Researcher: This site sets greasy methionines and aromatic rings among lysines and arginines, so a binder has to cover nonpolar surface while accommodating the charges around it. The target is a TfoX N-terminal domain-containing protein from the Terrabacteria group, possibly just one domain of it, and the binder is an 81-residue helical minibinder.

Target sequence: MDKMKFNQSHKDVLDRLLLQDARVRPGAMFGYPAYYVGRKLAMCLYEGGIGLKVPEAVAMQLLYADPNAVPFQPLGKRRMREWVQINLQNSDEYGRYVSVFEQPSSTWTACRGADAR

Starting binder: SEVDSHLEYLALWSRKDIAKISNKMSKRAARSLLRLLEYNNRILKKSASTKEDRRKLRIMRKAIRVIRKVLKERDEAGEPD

Predicted starting complex, target first:
């Protein structure tokens, strides 16, 4: 059985980018490092990239337009409609996905001024 | 909540799927997930009043049972932490 895999250098970059925001807390999701905004899961490290929780319309736009985006299907199960997987070779590029986190109706925006309920 | 995020996935997974992910996790990570589920199960059980609460309890109890069994088998096989 293959063990959980994620890219540690990607985690190091994302820790620097995300944890300076007081709304963001580190955590885990089935053993993968993850980031929570309020109490809602926003993102996790996954294999060579990340899984992003975004509104379905945003996920579909990324899948259509971004060559790094693929469907997020952990364990090979049904695609999670409000998730997309982003695979990056160069972790310096994660900065360009910060605006996706702050899109209206995103998990990040939805949790900005409210408890994660 | 953190448990609600996990339940989103657990609701989609069979007992076999939960066992598979639990075996892929480190023993430490699987124990941490088990503790999260056990704590939240106890809390929700005290206040459960809705159909959705009862559904969450069923999912949590299913996952707790599977993860405990997986960890017991891994411990008995002598797997290091």
């Amino acid at each position: 059985m293959d063990k959980m895999k994620f890219n540690q250098s990607h985690k190091d970059v994302l820790d620097r980018l995300l944890l300076q925001d007081a709304r963001v807390r580190p955590g885990a999701m089935f053993g993968y490092p993850a980031y929570y905004v309020g109490r809602k899961l926003a993102m996790c490290l996954y294999e060579g990239g990340i899984g992003l929780k975004v509104p379905e319309a945003v996920a579909m736009q990324l899948l259509y337009a971004d060559p790094n985006a693929v469907p997020f299907q952990p364990l090979g199960k049904r695609r999670m409609r409000e998730w997309v997987q982003i695979n990056l070779q160069n972790s310096d590029e994660y900065g360009r996905y910060v605006s996706v986190f702050e899109q209206p109706s995103s998990t990040w925006t939805a949790c900005r001024g409210a408890d994660a309920r | 909540s953190e448990v609600d995020s996990h339940l989103e996935y657990l609701a989609l997974w069979s007992r076999k799927d939960i066992a598979k992910i639990s075996n892929k996790m480190s023993k430490r990570a699987a124990r941490s997930l088990l503790r999260l589920l056990e704590y939240n199960n106890r809390i929700l059980k005290k206040s459960a009043s809705t159909k959705e609460d009862r559904r969450k309890l069923r999912i949590m109890r299913k996952a707790i049972r599977v993860i405990r069994k997986v960890l017991k088998e891994r411990d008995e096989a002598g797997e290091p932490d």

Modeller: The structures are computed, and any effect on binding, however believable, is a prediction and not a measurement. Each round makes swaps in the parent, the best binder so far, and is judged against it.

Researcher: The first round is Asp17Ile, in the binder's second helix. Asp17 lies against the target's Lys77 and forms a salt bridge with it. What happens?

Modeller: The swap is predicted to diminish binding sharply, leaving no reliable bound arrangement. Isoleucine cannot pair with lysine, so the missing charge is a plausible cause.

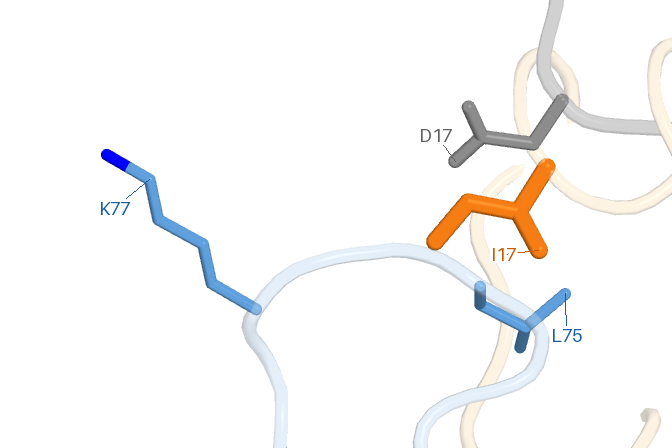
Asp17Ile near Leu75 and Lys77, with the old side chain gray, the new one orange and target residues blue. Each close-up shows one of several predicted models, with close polar atoms joined by dashes; the text goes by what most predictions agree on, which may be fewer bonds.

Researcher: What about Glu8Asp + Ala29Arg? Glu8, in the first helix, pairs with the target's Lys53 and touches Met80. Ala29, in the third, only grazes Gly31.

Modeller: Together they are predicted to diminish binding. Asp8 keeps the salt bridge but loses Met80, perhaps because it is shorter. Arg29 gains a salt bridge to the target's Asp2, yet the pair still falls short of the parent.

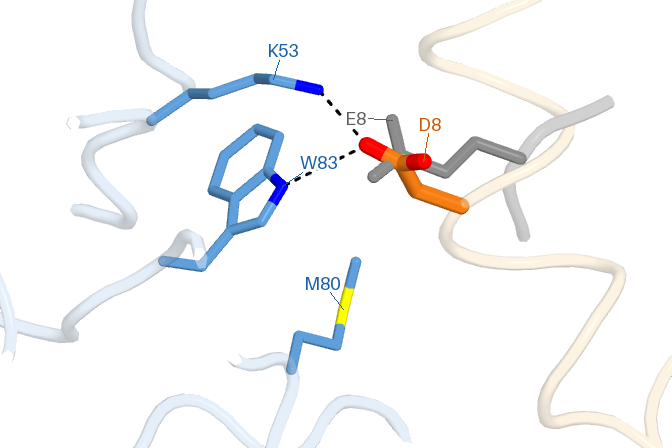
Glu8Asp with the target's Lys53, Met80 and Trp83.

Researcher: Next is Glu2Trp + Asp17Gln. Glu2, early in the first helix, rests against the target's Tyr36, and Asp17 has its bridge to Lys77.

Modeller: Predicted binding diminishes greatly, and the binder has no dependable placement. Position 17 again loses its charge, although the bulky tryptophan could also be responsible.

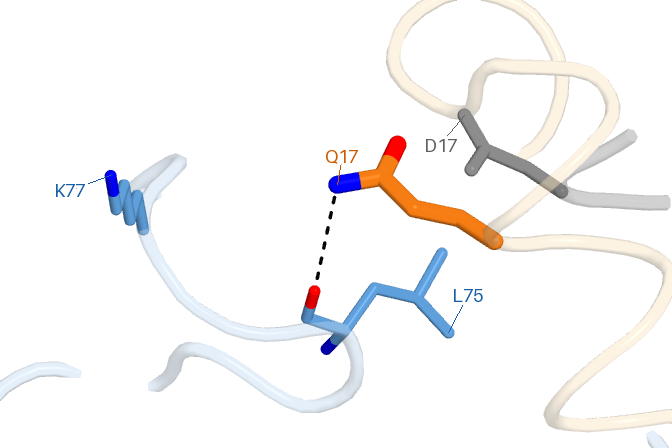
Asp17Gln beside the target's Leu75 and Lys77.

Researcher: And His6Phe + Met25Trp? His6, in the first helix, contacts the target's Met29 and Phe30. Met25, in a loop, contacts Met4 and Phe30.

Modeller: This pair is predicted to diminish binding severely. No trustworthy complex emerges. Both swaps put larger nonpolar rings near Phe30, so crowding is possible, but their effects cannot be separated.

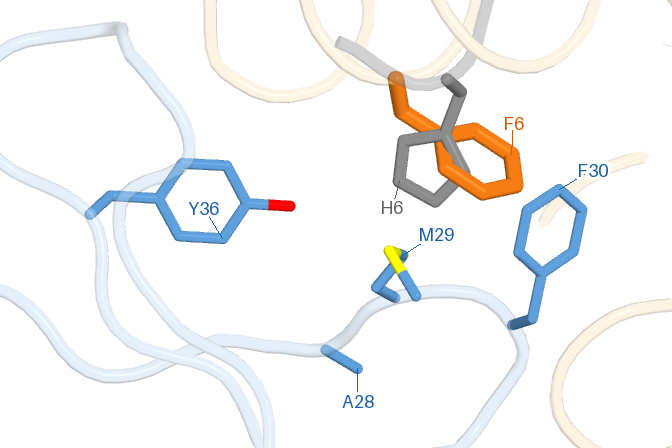
His6Phe with the target's Ala28, Met29, Phe30 and Tyr36.

Researcher: Then His6Asn + Arg74Lys. His6 covers Met29 and Phe30, while Arg74, in the binder's fourth helix, sits near the like charge of the target's Lys3.

Modeller: The prediction is heavily diminished binding, with the docking uncertain. Lysine keeps the charge at 74, so I suspect the small, polar asparagine, which offers less surface to Phe30.

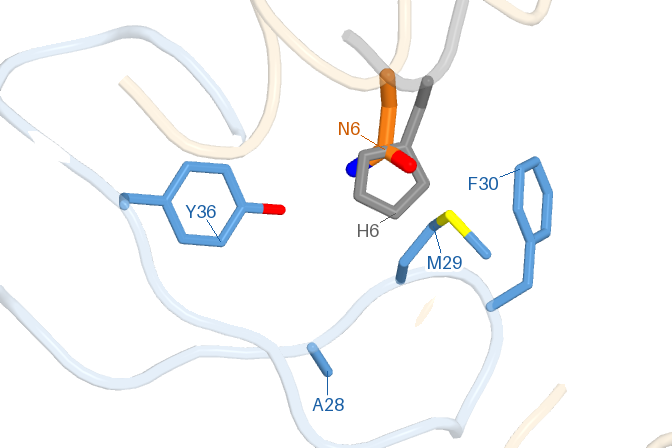
His6Asn facing the target's Ala28, Met29, Phe30 and Tyr36.

Researcher: How does His6Gln + Lys20Thr fare? His6 has those same partners, and Lys20, in the second helix, lies along the target's Met1 and Leu75.

Modeller: It is predicted to diminish binding. Gln6 holds Met29 but loses Phe30, and the short Thr20 hardly reaches Leu75. Both give up nonpolar contact, and either loss might matter.

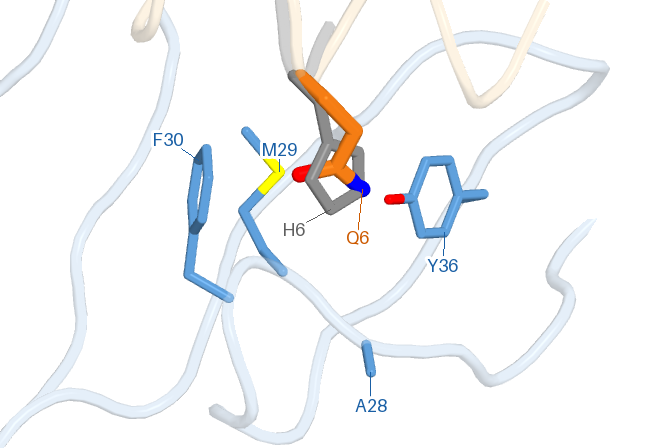
His6Gln near the target's Ala28, Met29, Phe30 and Tyr36.

Researcher: Consider His6Tyr + Lys24Met. His6 meets Met29 and Phe30. Lys24, late in the second helix, touches the target's Met1 and Asp2 and makes a backbone hydrogen bond with Met4.

Modeller: These swaps are predicted to boost binding, and both enter the parent. Tyr6 keeps Met29 and Phe30, while Met24 lies against Asp2 and Met4. The binder's Tyr9 also picks up Leu41, though its Glu79 loses a salt bridge to Lys3. Better nonpolar packing may explain the gain, but neither swap can claim it alone.

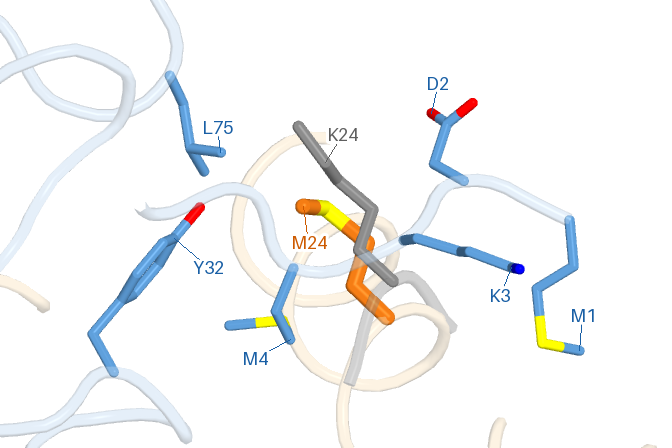
Lys24Met among the target's Met1, Asp2, Lys3, Met4, Tyr32 and Leu75.

Researcher: Now Tyr9Leu + Asp17Asn. Tyr9, in the first helix, nestles among the target's Met29, Phe30, Leu41, Phe72, Pro74, Met80 and Trp83. Asp17 pairs with Lys77.

Modeller: Binding is predicted to diminish. Leu9 retains only Met29, Phe30 and Trp83, and Asn17 touches Leu75 in place of Lys77. An underfilled pocket and a lost charge could each contribute.

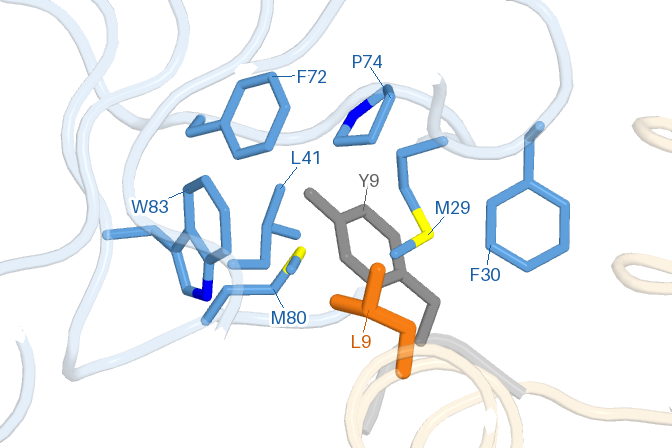
Tyr9Leu amid the target's Met29, Phe30, Leu41, Phe72, Pro74, Met80 and Trp83.

Researcher: What of Glu8Ile + Glu79Phe? Glu8 bridges to the target's Lys53, touches Met80 and hydrogen-bonds to Trp83, though it is near the like-charged Glu82. Glu79, in the binder's tail, now has no consistent partner.

Modeller: They are predicted to diminish binding drastically, with no convincing fit. Isoleucine can make neither of Glu8's polar bonds, which makes it the likelier cause.

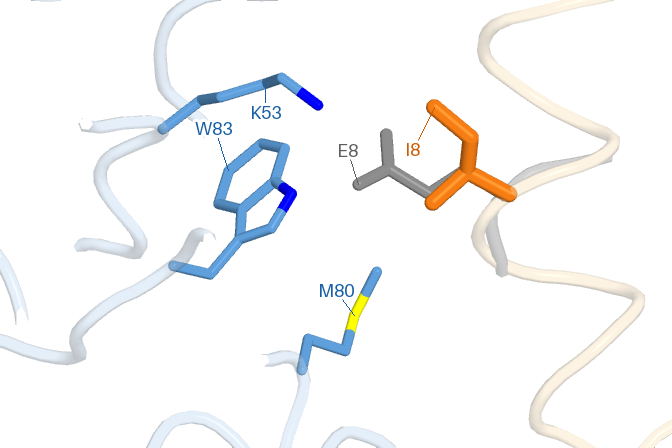
Glu8Ile, laid onto the parent's pose, with the target's Lys53, Met80 and Trp83.

Researcher: Take Ser5Asp alone. In the parent's first helix, Ser5 only brushes the target's Met29, Tyr36, Arg39, Lys40 and Leu41.

Modeller: That is predicted to boost binding, so Asp5 is carried forward. It forms a salt bridge with Lys40, settles against Leu41 and hydrogen-bonds to the Leu41 backbone. A slightly longer polar side chain seems to engage this strand more firmly.

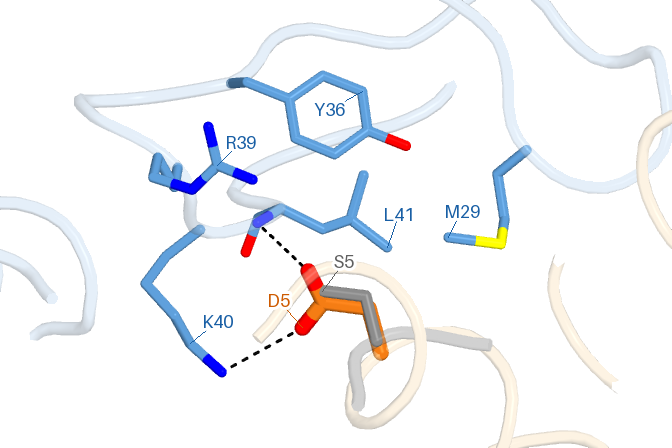
Ser5Asp with the target's Met29, Tyr36, Arg39, Lys40 and Leu41.

Researcher: What does Asp17Asn do by itself? In this parent, Asp17 touches the target's Lys77 without a salt bridge.

Modeller: It is predicted to diminish binding steeply, and the complex becomes uncertain. Asparagine is nearly the same shape, which suggests that the negative charge matters even without a direct bridge. The contacts don't explain why the earlier variant containing Asn17 kept a defined pose.

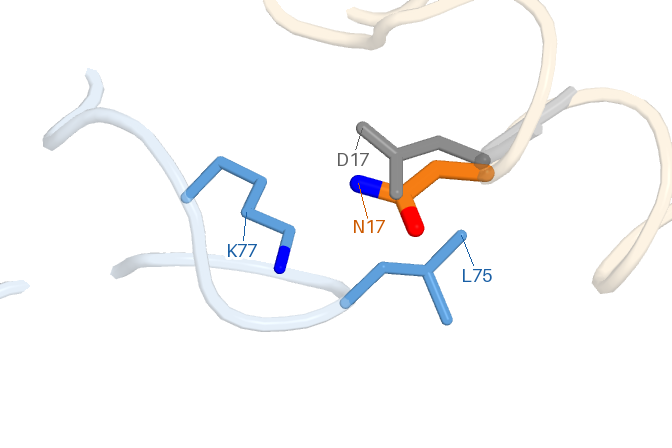
Asp17Asn, laid onto the parent's pose, near the target's Leu75 and Lys77.

Researcher: And Met25Asp? This loop methionine currently leans on the target's Phe30.

Modeller: Expect greatly diminished binding, with no settled position on the target. A carboxylate is costly to strip of water, and probably makes a poor replacement for methionine against an aromatic ring.

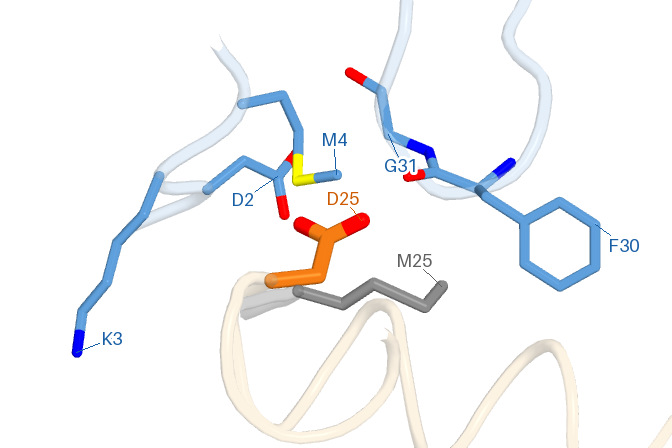
Met25Asp, laid onto the parent's pose, with the target's Asp2, Lys3, Met4, Phe30 and Gly31.

Researcher: How about Tyr6Phe + Met25Phe? Tyr6 covers the target's Met29 and Phe30, and Met25 also meets Phe30.

Modeller: Here predicted binding diminishes a great deal, and no credible pose remains. Position 25 may need methionine's flexibility as well as its greasiness. However, both variants with a ring there also carry Phe6, so that swap could be the problem.

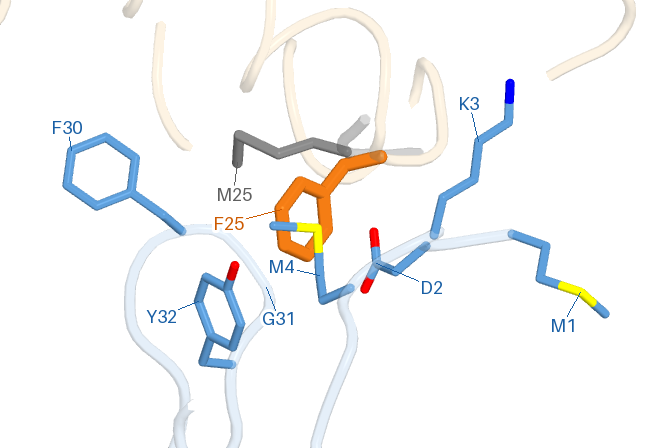
Met25Phe, laid onto the parent's pose, by the target's Met1 to Met4 and Phe30 to Tyr32.

Researcher: Next, Ile21Trp. Ile21, in the second helix, fits between the target's Met4, Phe30 and Leu75.

Modeller: A large drop is predicted: the swap diminishes binding despite adding contacts. Trp21 keeps Phe30 and Leu75, reaches Tyr32 and hydrogen-bonds to the Phe30 backbone, but loses Met4. The binder's Leu12 also lets go of Arg78, and its Trp13 loses a hydrogen bond to the Pro74 backbone. The big ring may push the rest of the interface out of place.

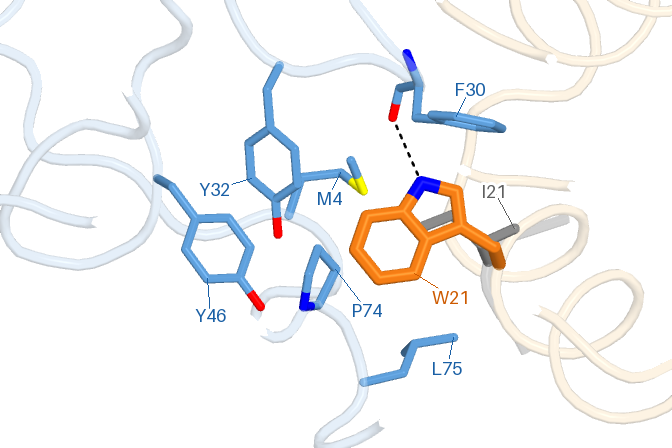
Ile21Trp among the target's Met4, Phe30, Tyr32, Tyr46, Pro74 and Leu75.

Researcher: What comes of Tyr6Leu + Glu8Gln? Tyr6 lies over the target's Met29 and Phe30, and Glu8 engages Lys53, Met80 and Trp83.

Modeller: The combination is predicted to diminish binding strongly, with no reliable docking. It removes both an aromatic ring and the charge that pairs with Lys53, and either could account for that.

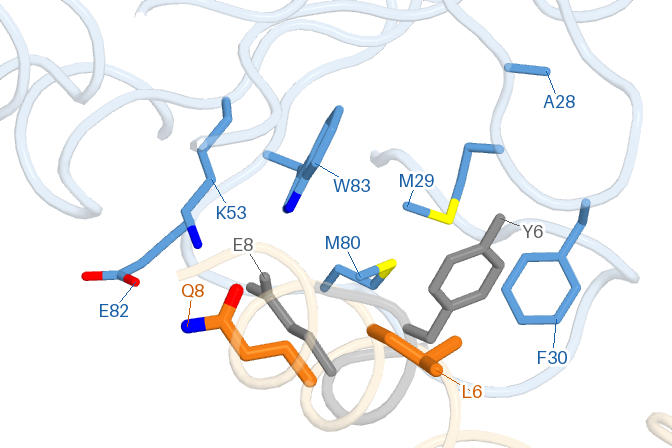
Tyr6Leu + Glu8Gln, laid onto the parent's pose, with the target's Met29, Phe30, Lys53, Met80, Glu82 and Trp83.

Researcher: Then Asp5Asn + Asp17Glu. Asp5 bridges to the target's Lys40, touches Leu41 and bonds to its backbone. Asp17 rests against Lys77.

Modeller: A boost in binding is predicted, and this becomes the parent. Asn5 gives up the salt bridge but hydrogen-bonds to the backbones of both Arg39 and Leu41, as an amide can by donating and accepting. Glu17 stays negative and now lies against Leu75. The credit cannot be divided, but a charge at position 5 appears dispensable.

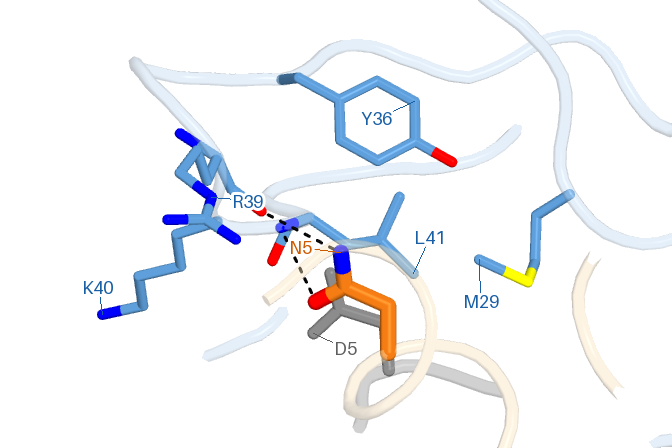
Asp5Asn with the target's Met29, Tyr36, Arg39, Lys40 and Leu41.

Researcher: And Ala11Pro + Glu17Lys? Ala11, in the first helix, just skims the target's Arg78, while Glu17 contacts Leu75.

Modeller: They are predicted to diminish binding dramatically, leaving the placement in doubt. Proline tends to disrupt helices, and lysine brings a like charge toward the target's Lys77. Either might be enough.

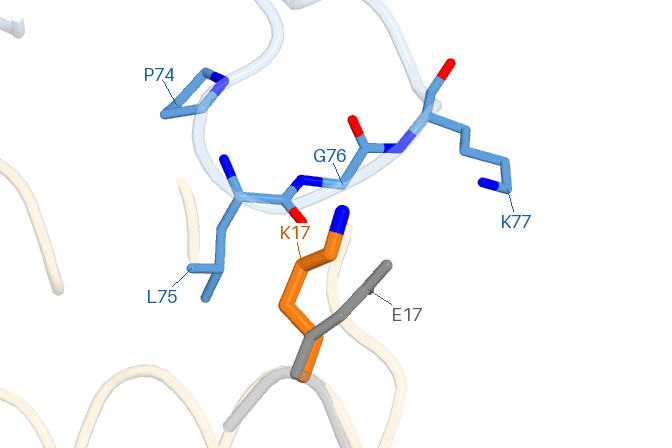
Glu17Lys, laid onto the parent's pose, beside the target's Pro74, Leu75, Gly76 and Lys77.

Researcher: What about Lys20Trp? Lys20 now lies against the target's Leu75.

Modeller: Predicted binding is much diminished, with no dependable complex. A long, flexible lysine may suit this spot better than a rigid ring or the earlier short threonine, though the contacts don't establish why.

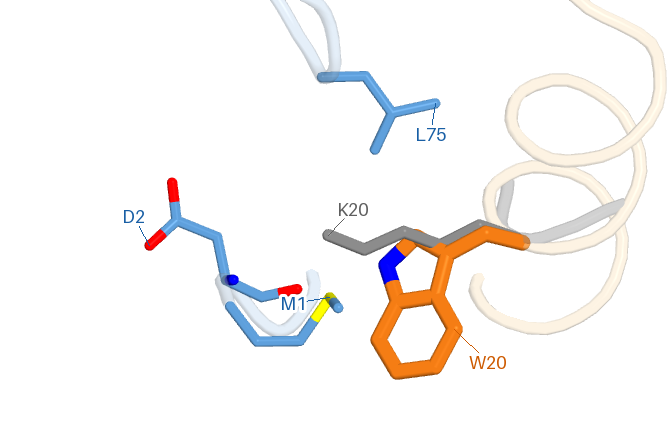
Lys20Trp, laid onto the parent's pose, with the target's Met1, Asp2 and Leu75.

Researcher: Which design comes out best overall?

Modeller: The one carrying Ser5Asn + His6Tyr + Asp17Glu + Lys24Met. Together these are predicted to boost binding greatly over the start, and the modelled interface is confident.

Final binder: SEVDNYLEYLALWSRKEIAKISNMMSKRAARSLLRLLEYNNRILKKSASTKEDRRKLRIMRKAIRVIRKVLKERDEAGEPD

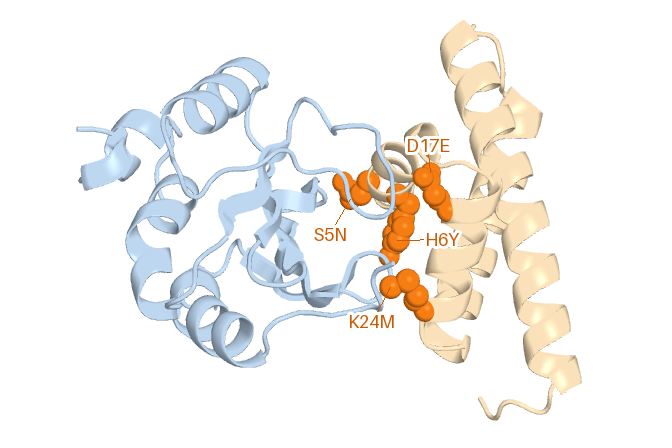
The whole final complex, with the target pale blue, the binder pale orange and the side chains that differ from the start as orange spheres.

Researcher: So what does this target want from a binder?

Modeller: The predictions favor a close nonpolar cover over the target's Phe30, supplied by the binder's Tyr6, Tyr9, Leu10, Trp13, Ile21, Met25 and Leu33. Tyr9 also fills the pocket running to Phe72, Met80 and Trp83, and the binder's Met24 lies against the target's Met4. Tyrosine looks best at 6 and 9, although neither position is ever changed alone.

Around that core, they favor a small polar residue at binder position 5, asparagine or aspartate, that can hydrogen-bond to the target's strand at Leu41. They also favor glutamate at 8, reaching Lys53 and Trp83, an acid at 17, near Leu75 and Lys77, and lysine at 20.

They argue against tryptophan at 20 or 21, aspartate at 25, and removing the negative charge at 17. From paired swaps, and so less certainly, they also discourage rings at 25, neutral residues at 8 and proline in the first helix. An extra salt bridge or hydrogen bond does not guarantee better predicted binding if existing contacts are lost to make it.